Editing a minibinder against a DUF4105 domain-containing protein

The binder covered a largely hydrophobic surface of a DUF4105 domain-containing protein from Sphingomonadales, formed by a short helix and neighbouring loops, with basic residues at its edge. No experiments were involved: every structure and outcome here was a computational prediction.

Target sequence: MLLAWLALWSLASPAGAAVDIAFYSRELGGNNFPHAFVVLDGTLDATGERIHASYGFTAKAVTPALLFGSVAGEVIDESPRQVARSIRQFDLTLSDDQYRAVMAVVEEWRNRPQPSYNLNRRNCIHFVAALAAAAGVTVDYPRRLMKRPRSYLEHIRDLNPRLVAPR

Starting binder: DDDDDDDDDDDDDDDDDGEESLEEIIEQVKLLAFMVRHQLKKFAENGDNSKEEIEKLKKQAKRGVKILLKKLEKILSQ

Computed backbone of the complex, before any changes:
Amino acid sequence: MLLAWLALWSLASPAGAAVDIAFYSRELGGNNFPHAFVVLDGTLDATGERIHASYGFTAKAVTPALLFGSVAGEVIDESPRQVARSIRQFDLTLSDDQYRAVMAVVEEWRNRPQPSYNLNRRNCIHFVAALAAAAGVTVDYPRRLMKRPRSYLEHIRDLNPRLVAPR
Amino acid sequence: DDDDDDDDDDDDDDDDDGEESLEEIIEQVKLLAFMVRHQLKKFAENGDNSKEEIEKLKKQAKRGVKILLKKLEKILSQ
Repeated sequence: MLLAWLALWSLASPAGAAVDIAFYSRELGGNNFPHAFVVLDGTLDATGERIHASYGFTAKAVTPALLFGSVAGEVIDESPRQVARSIRQFDLTLSDDQYRAVMAVVEEWRNRPQPSYNLNRRNCIHFVAALAAAAGVTVDYPRRLMKRPRSYLEHIRDLNPRLVAPR
Repeated sequence: DDDDDDDDDDDDDDDDDGEESLEEIIEQVKLLAFMVRHQLKKFAENGDNSKEEIEKLKKQAKRGVKILLKKLEKILSQ
């Protein structure tokens, strides 16, 4: 009886004990500057700590200076309303090690010397690409997509057949 | 040429690694228009001392247009 219970638990994957990362895009239009960001949600396997967070990398001020070169950047939270207006492109489950790797990238970008944001070389898409790579996703950096968040994330999904559009 | 800027292209000028298409330039025109409109909306909402900020925005917009015109000249010179 007791051994059968232990065997049942050992056969069960630690279901639901994981952090998911979801990749979102938002298109230019209305009040929206083009953007890509992630939402982390779930529970760390080792500690049971509940995780719910969002991260996007953006310019501190959305001004025409973005066309000239690097400007001040920041890692921001995305409000629930901004998430609701965004396209969920794909998600995947992180191991605790992958979660830590993702958070190390977040902190590296948060702590970059200013000015840290550059429309061509260090924008929101470069940030989510680095997060995707830390999560074990195959990424590349096709120049023509690096200013098009939706198209970029669709391309990443195509490179990674296991990543399907969320249901 | 202010010296407080910092790393404005601490790398090279990156606009020449691959030539920009008209489609890419159109997108940047849309971005410039969005950024100007976005800042003007903020000025209207805030109502605080906006003359200095409007002048700054005007200078930034002019420089943005000059950059886009340079990109069009590159296409013409091909």

The 78-residue binder had an aspartate-rich tail followed by two main helices. One laid L31, L32, F34 and M35 across the target's 28–34 loop and 62–67 stretch, while the other met target P64 and F68. Each trial edited the current lead, initially this design.

Trial 1 changed E to D at position 23 and M to A at position 35. As a result, predicted affinity was neither gained nor lost. Binder residue 23 only grazed target R148 either way. Alanine at 35 kept target V62, T63 and P64 but gave up F33, L66 and L67. New packing by binder L31 on target L119 and binder L68 on target L67 may have compensated.

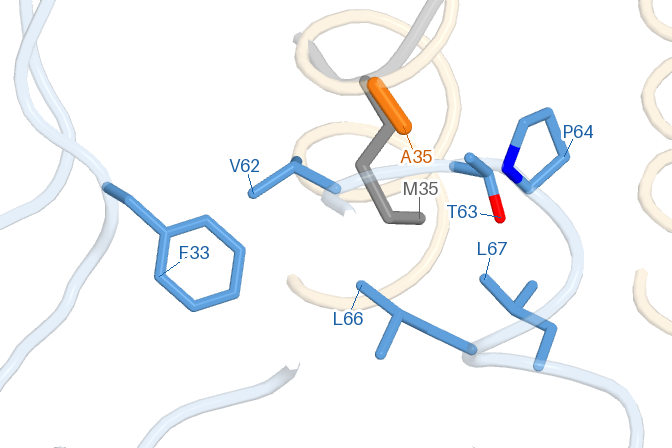
M to A at position 35 beside target F33, V62, P64 and L67, with the old side chain gray, the new one orange and target residues blue. Only one of the repeated predictions is pictured each time, with dashes for its possible hydrogen bonds; the description keeps to bonds found in a majority of the models.

Trial 2 changed G to K at position 18 and R to Q at position 37. All told, the variant was predicted to bind no differently. Loop residue 18 still only brushed target R143. Glutamine lost the arginine's hydrogen bond to the backbone of target G30, suggesting that bond was dispensable.

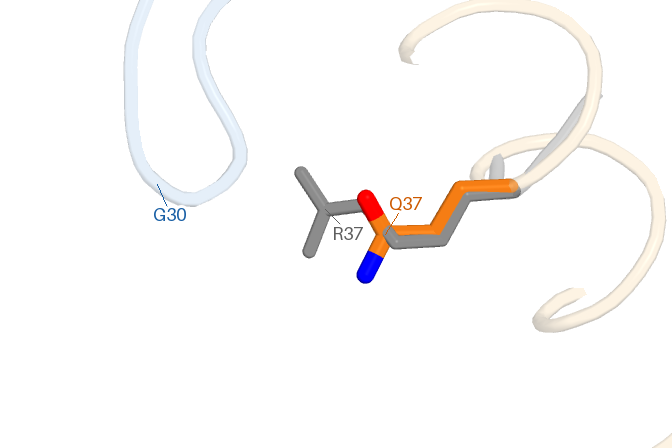
R to Q at position 37 near target G30.

Trial 3 changed E to M at position 20 and M to Y at position 35. This variant probably bound far worse, according to the prediction. Loop residue 20 lost its faint contact with target R143 and K147, while tyrosine touched the same residues as methionine had. Elsewhere, binder L31 left target F33, and binder D14 lost its salt bridge with target R121. The rigid ring may have disturbed nearby packing, though neither edit was tested alone.

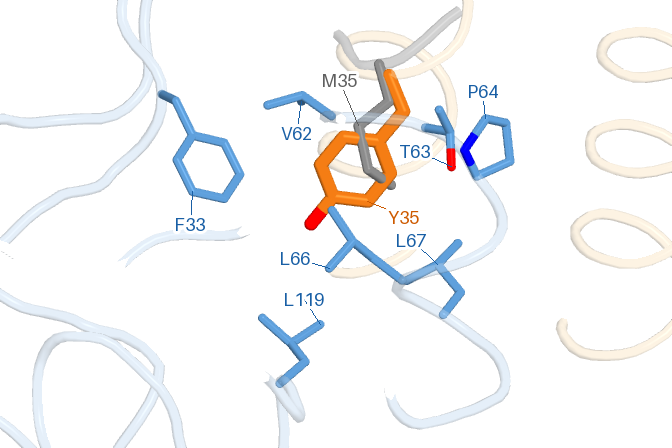
M to Y at position 35 among target F33, V62, P64 and L67.

Trial 4 changed D to G at position 48 and G to A at position 64. Binding was expected to increase relative to the current lead, and both edits were carried forward. Loop residue 48 had no lasting target contact in either form. Alanine at 64 packed against target L67 and F68, which glycine had hardly reached. A methyl group can fill a small hydrophobic gap and steady a helix, making this the likelier contributor. The pose also shifted: binder Q28 gained target L67, while binder H38 left target V62 and the D14 salt bridge disappeared.

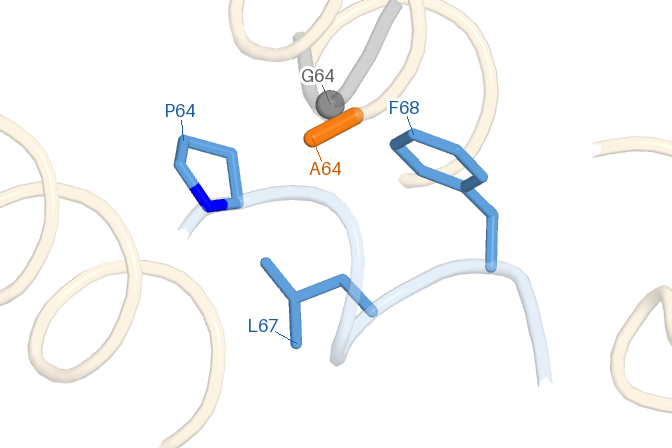
G to A at position 64 beside target P64, L67 and F68.

Trial 5 changed Q to F at position 39 and R to W at position 63. With these edits, the modelled binder appeared to bind far less tightly and could not be placed reliably. Binder Q39 had packed on target T63 and hydrogen-bonded to the V62 backbone, a bond phenylalanine's side chain cannot make. Binder R63 had rested on target F68. Either the missing bond or the added bulk could have been responsible.

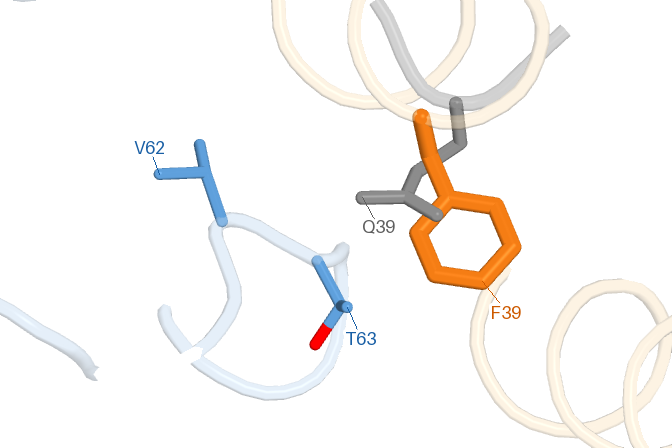
Q to F at position 39 near target V62 and T63.

Trial 6 changed E to Y at position 27 and L to M at position 31. The result was a predicted gain in affinity, and this variant became the current lead. Glutamate at 27 had merely skimmed target R148. Tyrosine packed on target L28, K147 and R148 and hydrogen-bonded to the K147 backbone, plausibly because its ring suited those long side chains while its hydroxyl offered a polar partner. Methionine at 31 kept target F33 and traded L28 and P34 for L119. The two contributions could not be separated.

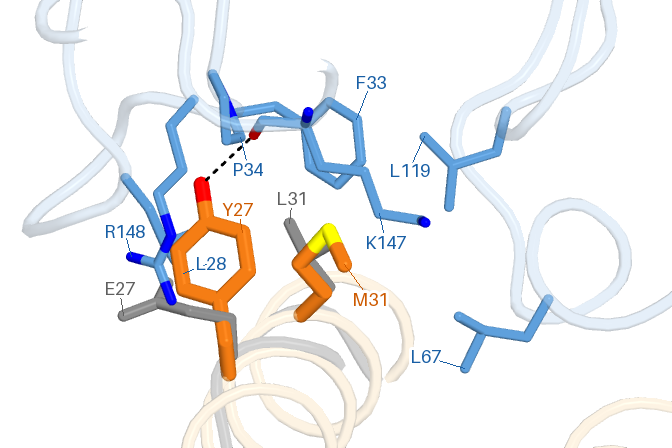
E to Y at position 27 and L to M at position 31 among target L28, F33, L119, K147 and R148.

Trial 7 changed D to V at positions 8 and 9. Overall, the variant was computed to bind no differently. Neither aspartate had held the target. Binder V8 now packed on target A65, F68 and V71, while V9 packed on P115 and formed a backbone hydrogen bond with S70. Binder D11 also engaged target N118 and R121. These extra tail contacts did not explain the unchanged outcome.

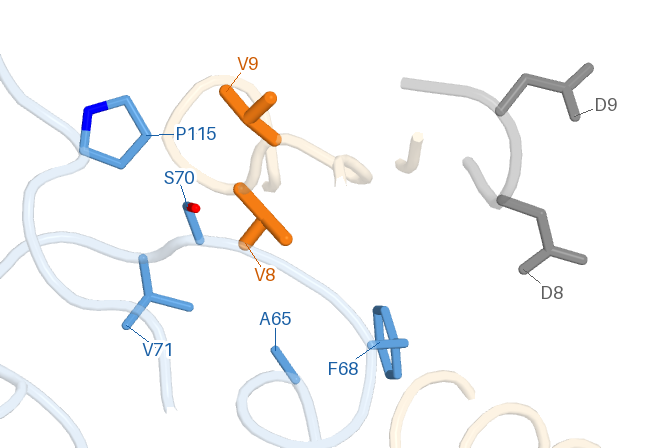
D to V at positions 8 and 9 near target F68, S70, V71 and P115, with the old binder laid onto the new pose.

Trial 8 changed D to V at position 8 and M to A at position 35. The variant was predicted to bind about equally, in all likelihood. Binder V8 picked up target F68, and binder E19 gained a backbone hydrogen bond to target R143. Alanine at 35 again retained only target V62, T63 and P64, suggesting once more that methionine's full reach was not essential.

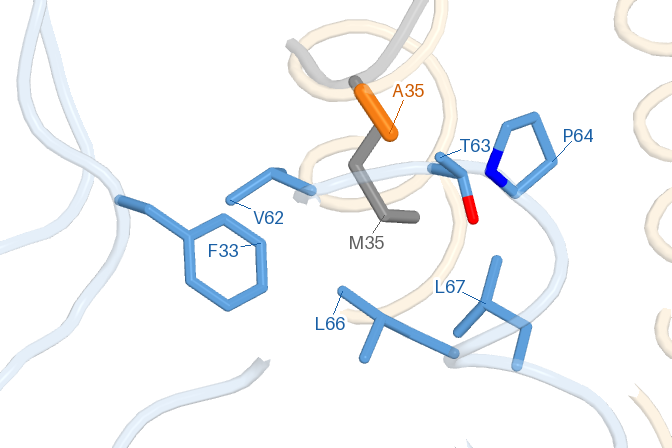
M to A at position 35 among target F33, V62, T63, P64, L66 and L67.

Trial 9 changed M to G at position 31 and F to Y at position 34. Binding was expected to fall below that of the current lead. Glycine gave up target F33 and L119 and scarcely touched L28, whereas tyrosine kept phenylalanine's contacts with target L28, N31, N32 and F33. Lost packing and a less stable helix at 31 seemed the likelier cause, though the added hydroxyl could also have mattered.

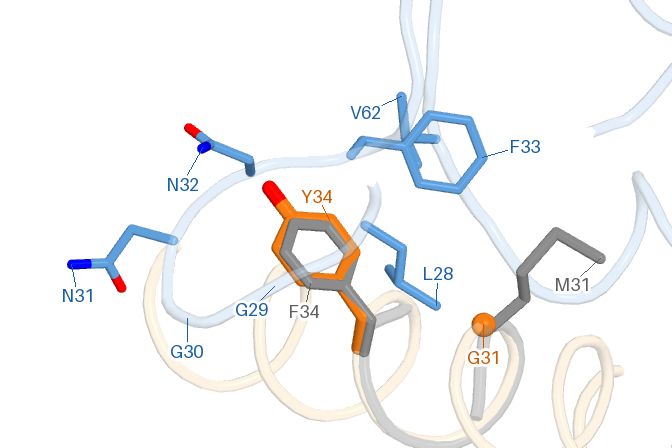
M to G at position 31 and F to Y at position 34 beside target L28, N31, N32 and F33.

Trial 10 changed D to E at position 14 and R to Y at position 63. With these edits, the binder appeared to bind just as tightly in the model. Tail residue 14 stayed off the target, and tyrosine took over arginine's packing on target F68, so an aromatic ring could fit there. Binder I67 lost target F68, while binder E24 gained a salt bridge with target R148 and binder M31 reached target L28.

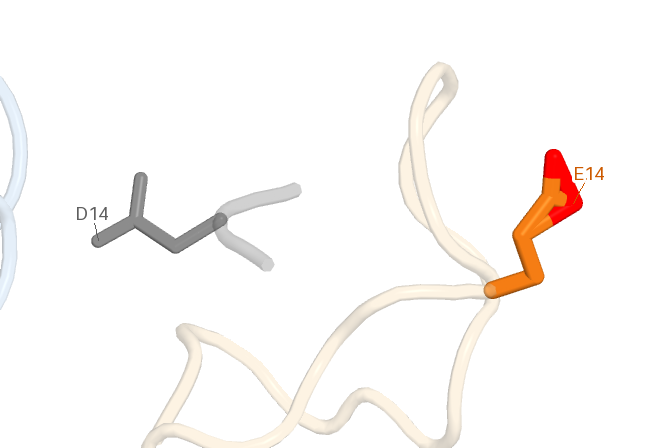
D to E at position 14, with the old binder laid onto the new pose and no target residue close enough to draw.

Trial 11 changed D to E at position 11 and L to R at position 57. As a result, predicted affinity dropped. Tail residue 11 went from no stable contact to grazing target R121. Leucine at 57 had packed on target P64, but arginine lay against T63 instead. Replacing a hydrophobic partner for proline with a charge probably did the harm, despite new contacts from binder E24, M31 and Q60.

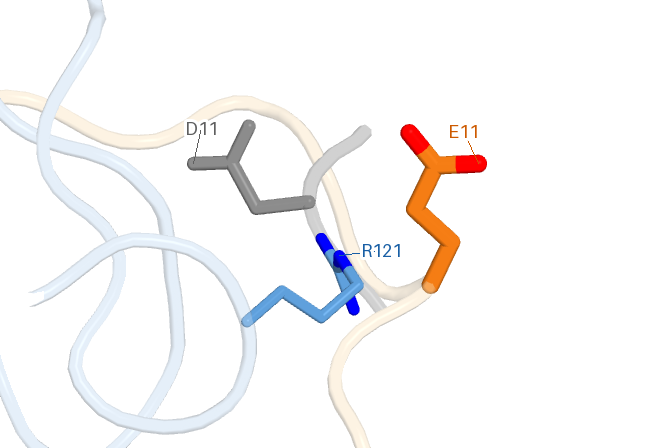
D to E at position 11 near target R121, with the old binder laid onto the new pose.

Trial 12 changed D to M at position 12 and E to Q at position 24. On balance, computed binding was no different. Methionine brushed target R143 where aspartate had held nothing, and glutamine packed on target R144, which glutamate had only grazed. Neither negative charge seemed necessary.

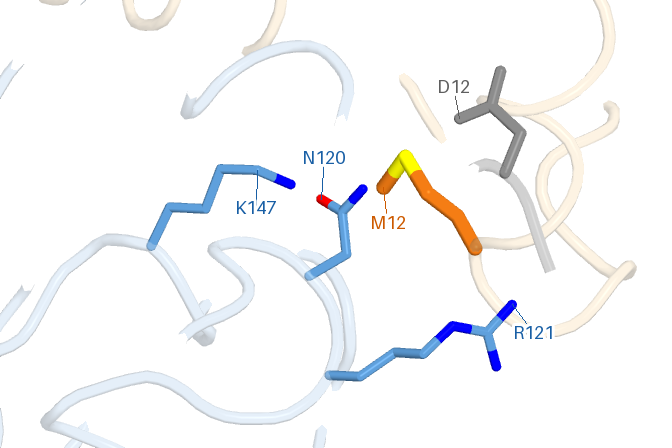
D to M at position 12 near target N120, R121 and K147, with the old binder laid onto the new pose.

Trial 13 changed D to L at position 11 and K to N at position 41. This variant probably bound about equally, as modelled. Residue 11 remained clear of the target, and asparagine at 41 lost only lysine's slight touch on target N31, so little changed at the interface.

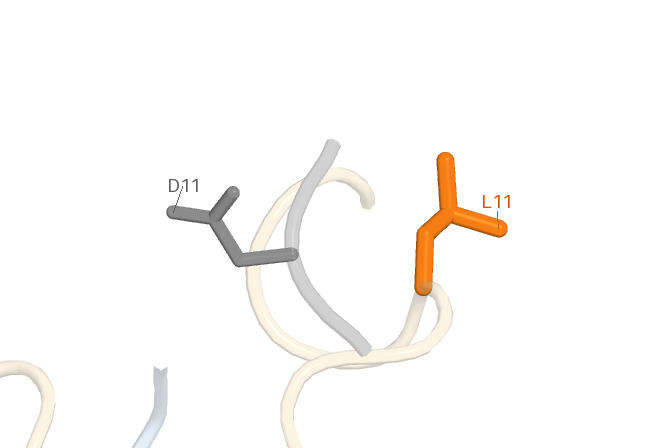
D to L at position 11, with the old binder laid onto the new pose and no target residue within drawing range.

Trial 14 changed M to W at position 35 and Q to W at position 60. Binding was expected to decrease sharply relative to the current lead, and no dependable arrangement of the complex emerged. Binder M35 had nestled among target F33, V62, T63, P64, L66 and L67, and binder Q60 had lain on target P64 and F68. Either large ring may have crowded the area around P64.

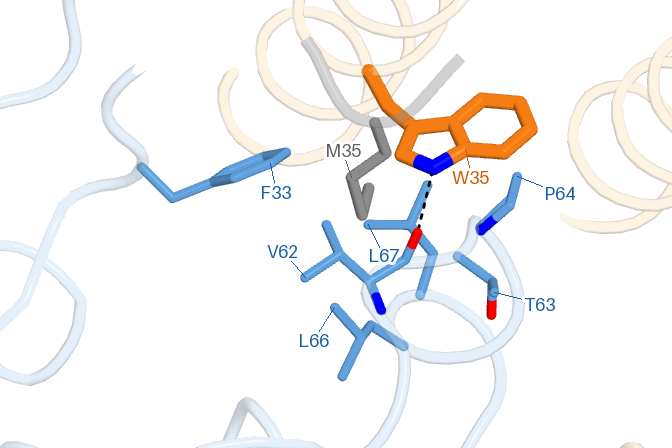
M to W at position 35 among target F33, V62, P64 and L67.

Trial 15 changed M to F at position 35 and A to E at position 64. With this pair, the modelled binder appeared to bind much less tightly, and its placement was uncertain. Phenylalanine brought a rigid ring to methionine's site, while glutamate put a larger, charged group where alanine had met target L67 and F68. Either could have spoiled the fit.

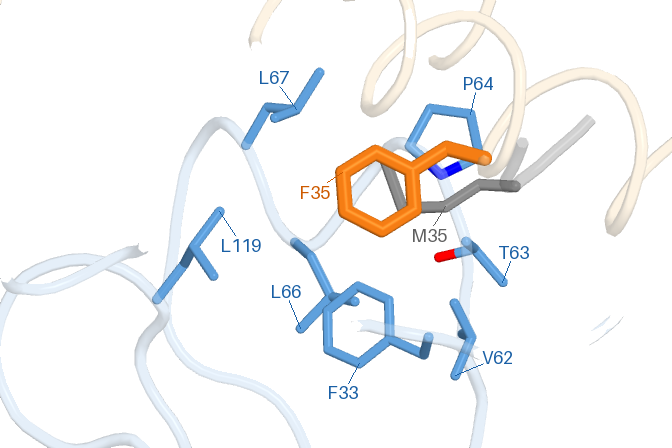
M to F at position 35 beside target F33, V62, P64, L67 and L119.

The best design overall came from trial 6. It carried Y27, M31, G48 and A64, had a confidently modelled interface, and was predicted to bind better than the start.

Final binder: DDDDDDDDDDDDDDDDDGEESLEEIIYQVKMLAFMVRHQLKKFAENGGNSKEEIEKLKKQAKRAVKILLKKLEKILSQ

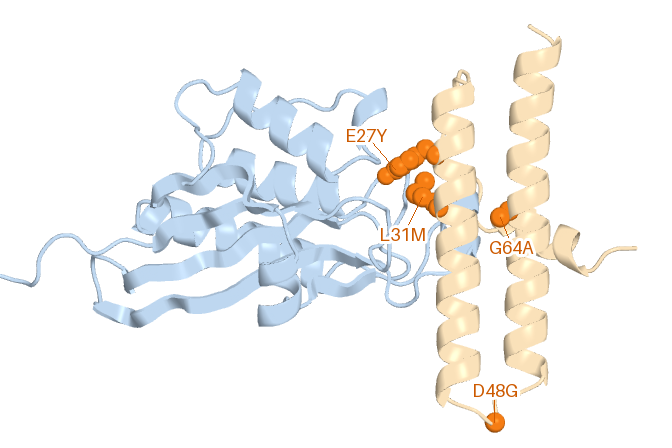
The final complex, with the target pale blue, the binder pale orange and side chains that differ from the start as orange spheres.

The predictions favored a close hydrophobic fit around target F33, P64, L67 and F68. On the binder, that meant methionine at 31, leucine at 32 and 57, phenylalanine at 34 and a small alanine at 64, with Q28, Q60, R63 and I67 adding packing. Position 35 accepted flexible methionine or small alanine. At the edges, favored designs had tyrosine at 27 against target L28, K147 and R148, and glutamine at 39 bonded to the target V62 backbone. Tail edits and added tail contacts brought no predicted benefit.

The clearest warning was against aromatics at binder position 35, since all three came with large predicted losses. Glycine at 31, charges at 57 or 64, phenylalanine at 39 and tryptophan at 60 or 63 were also suspect, although every such edit came paired with another and none could be blamed alone.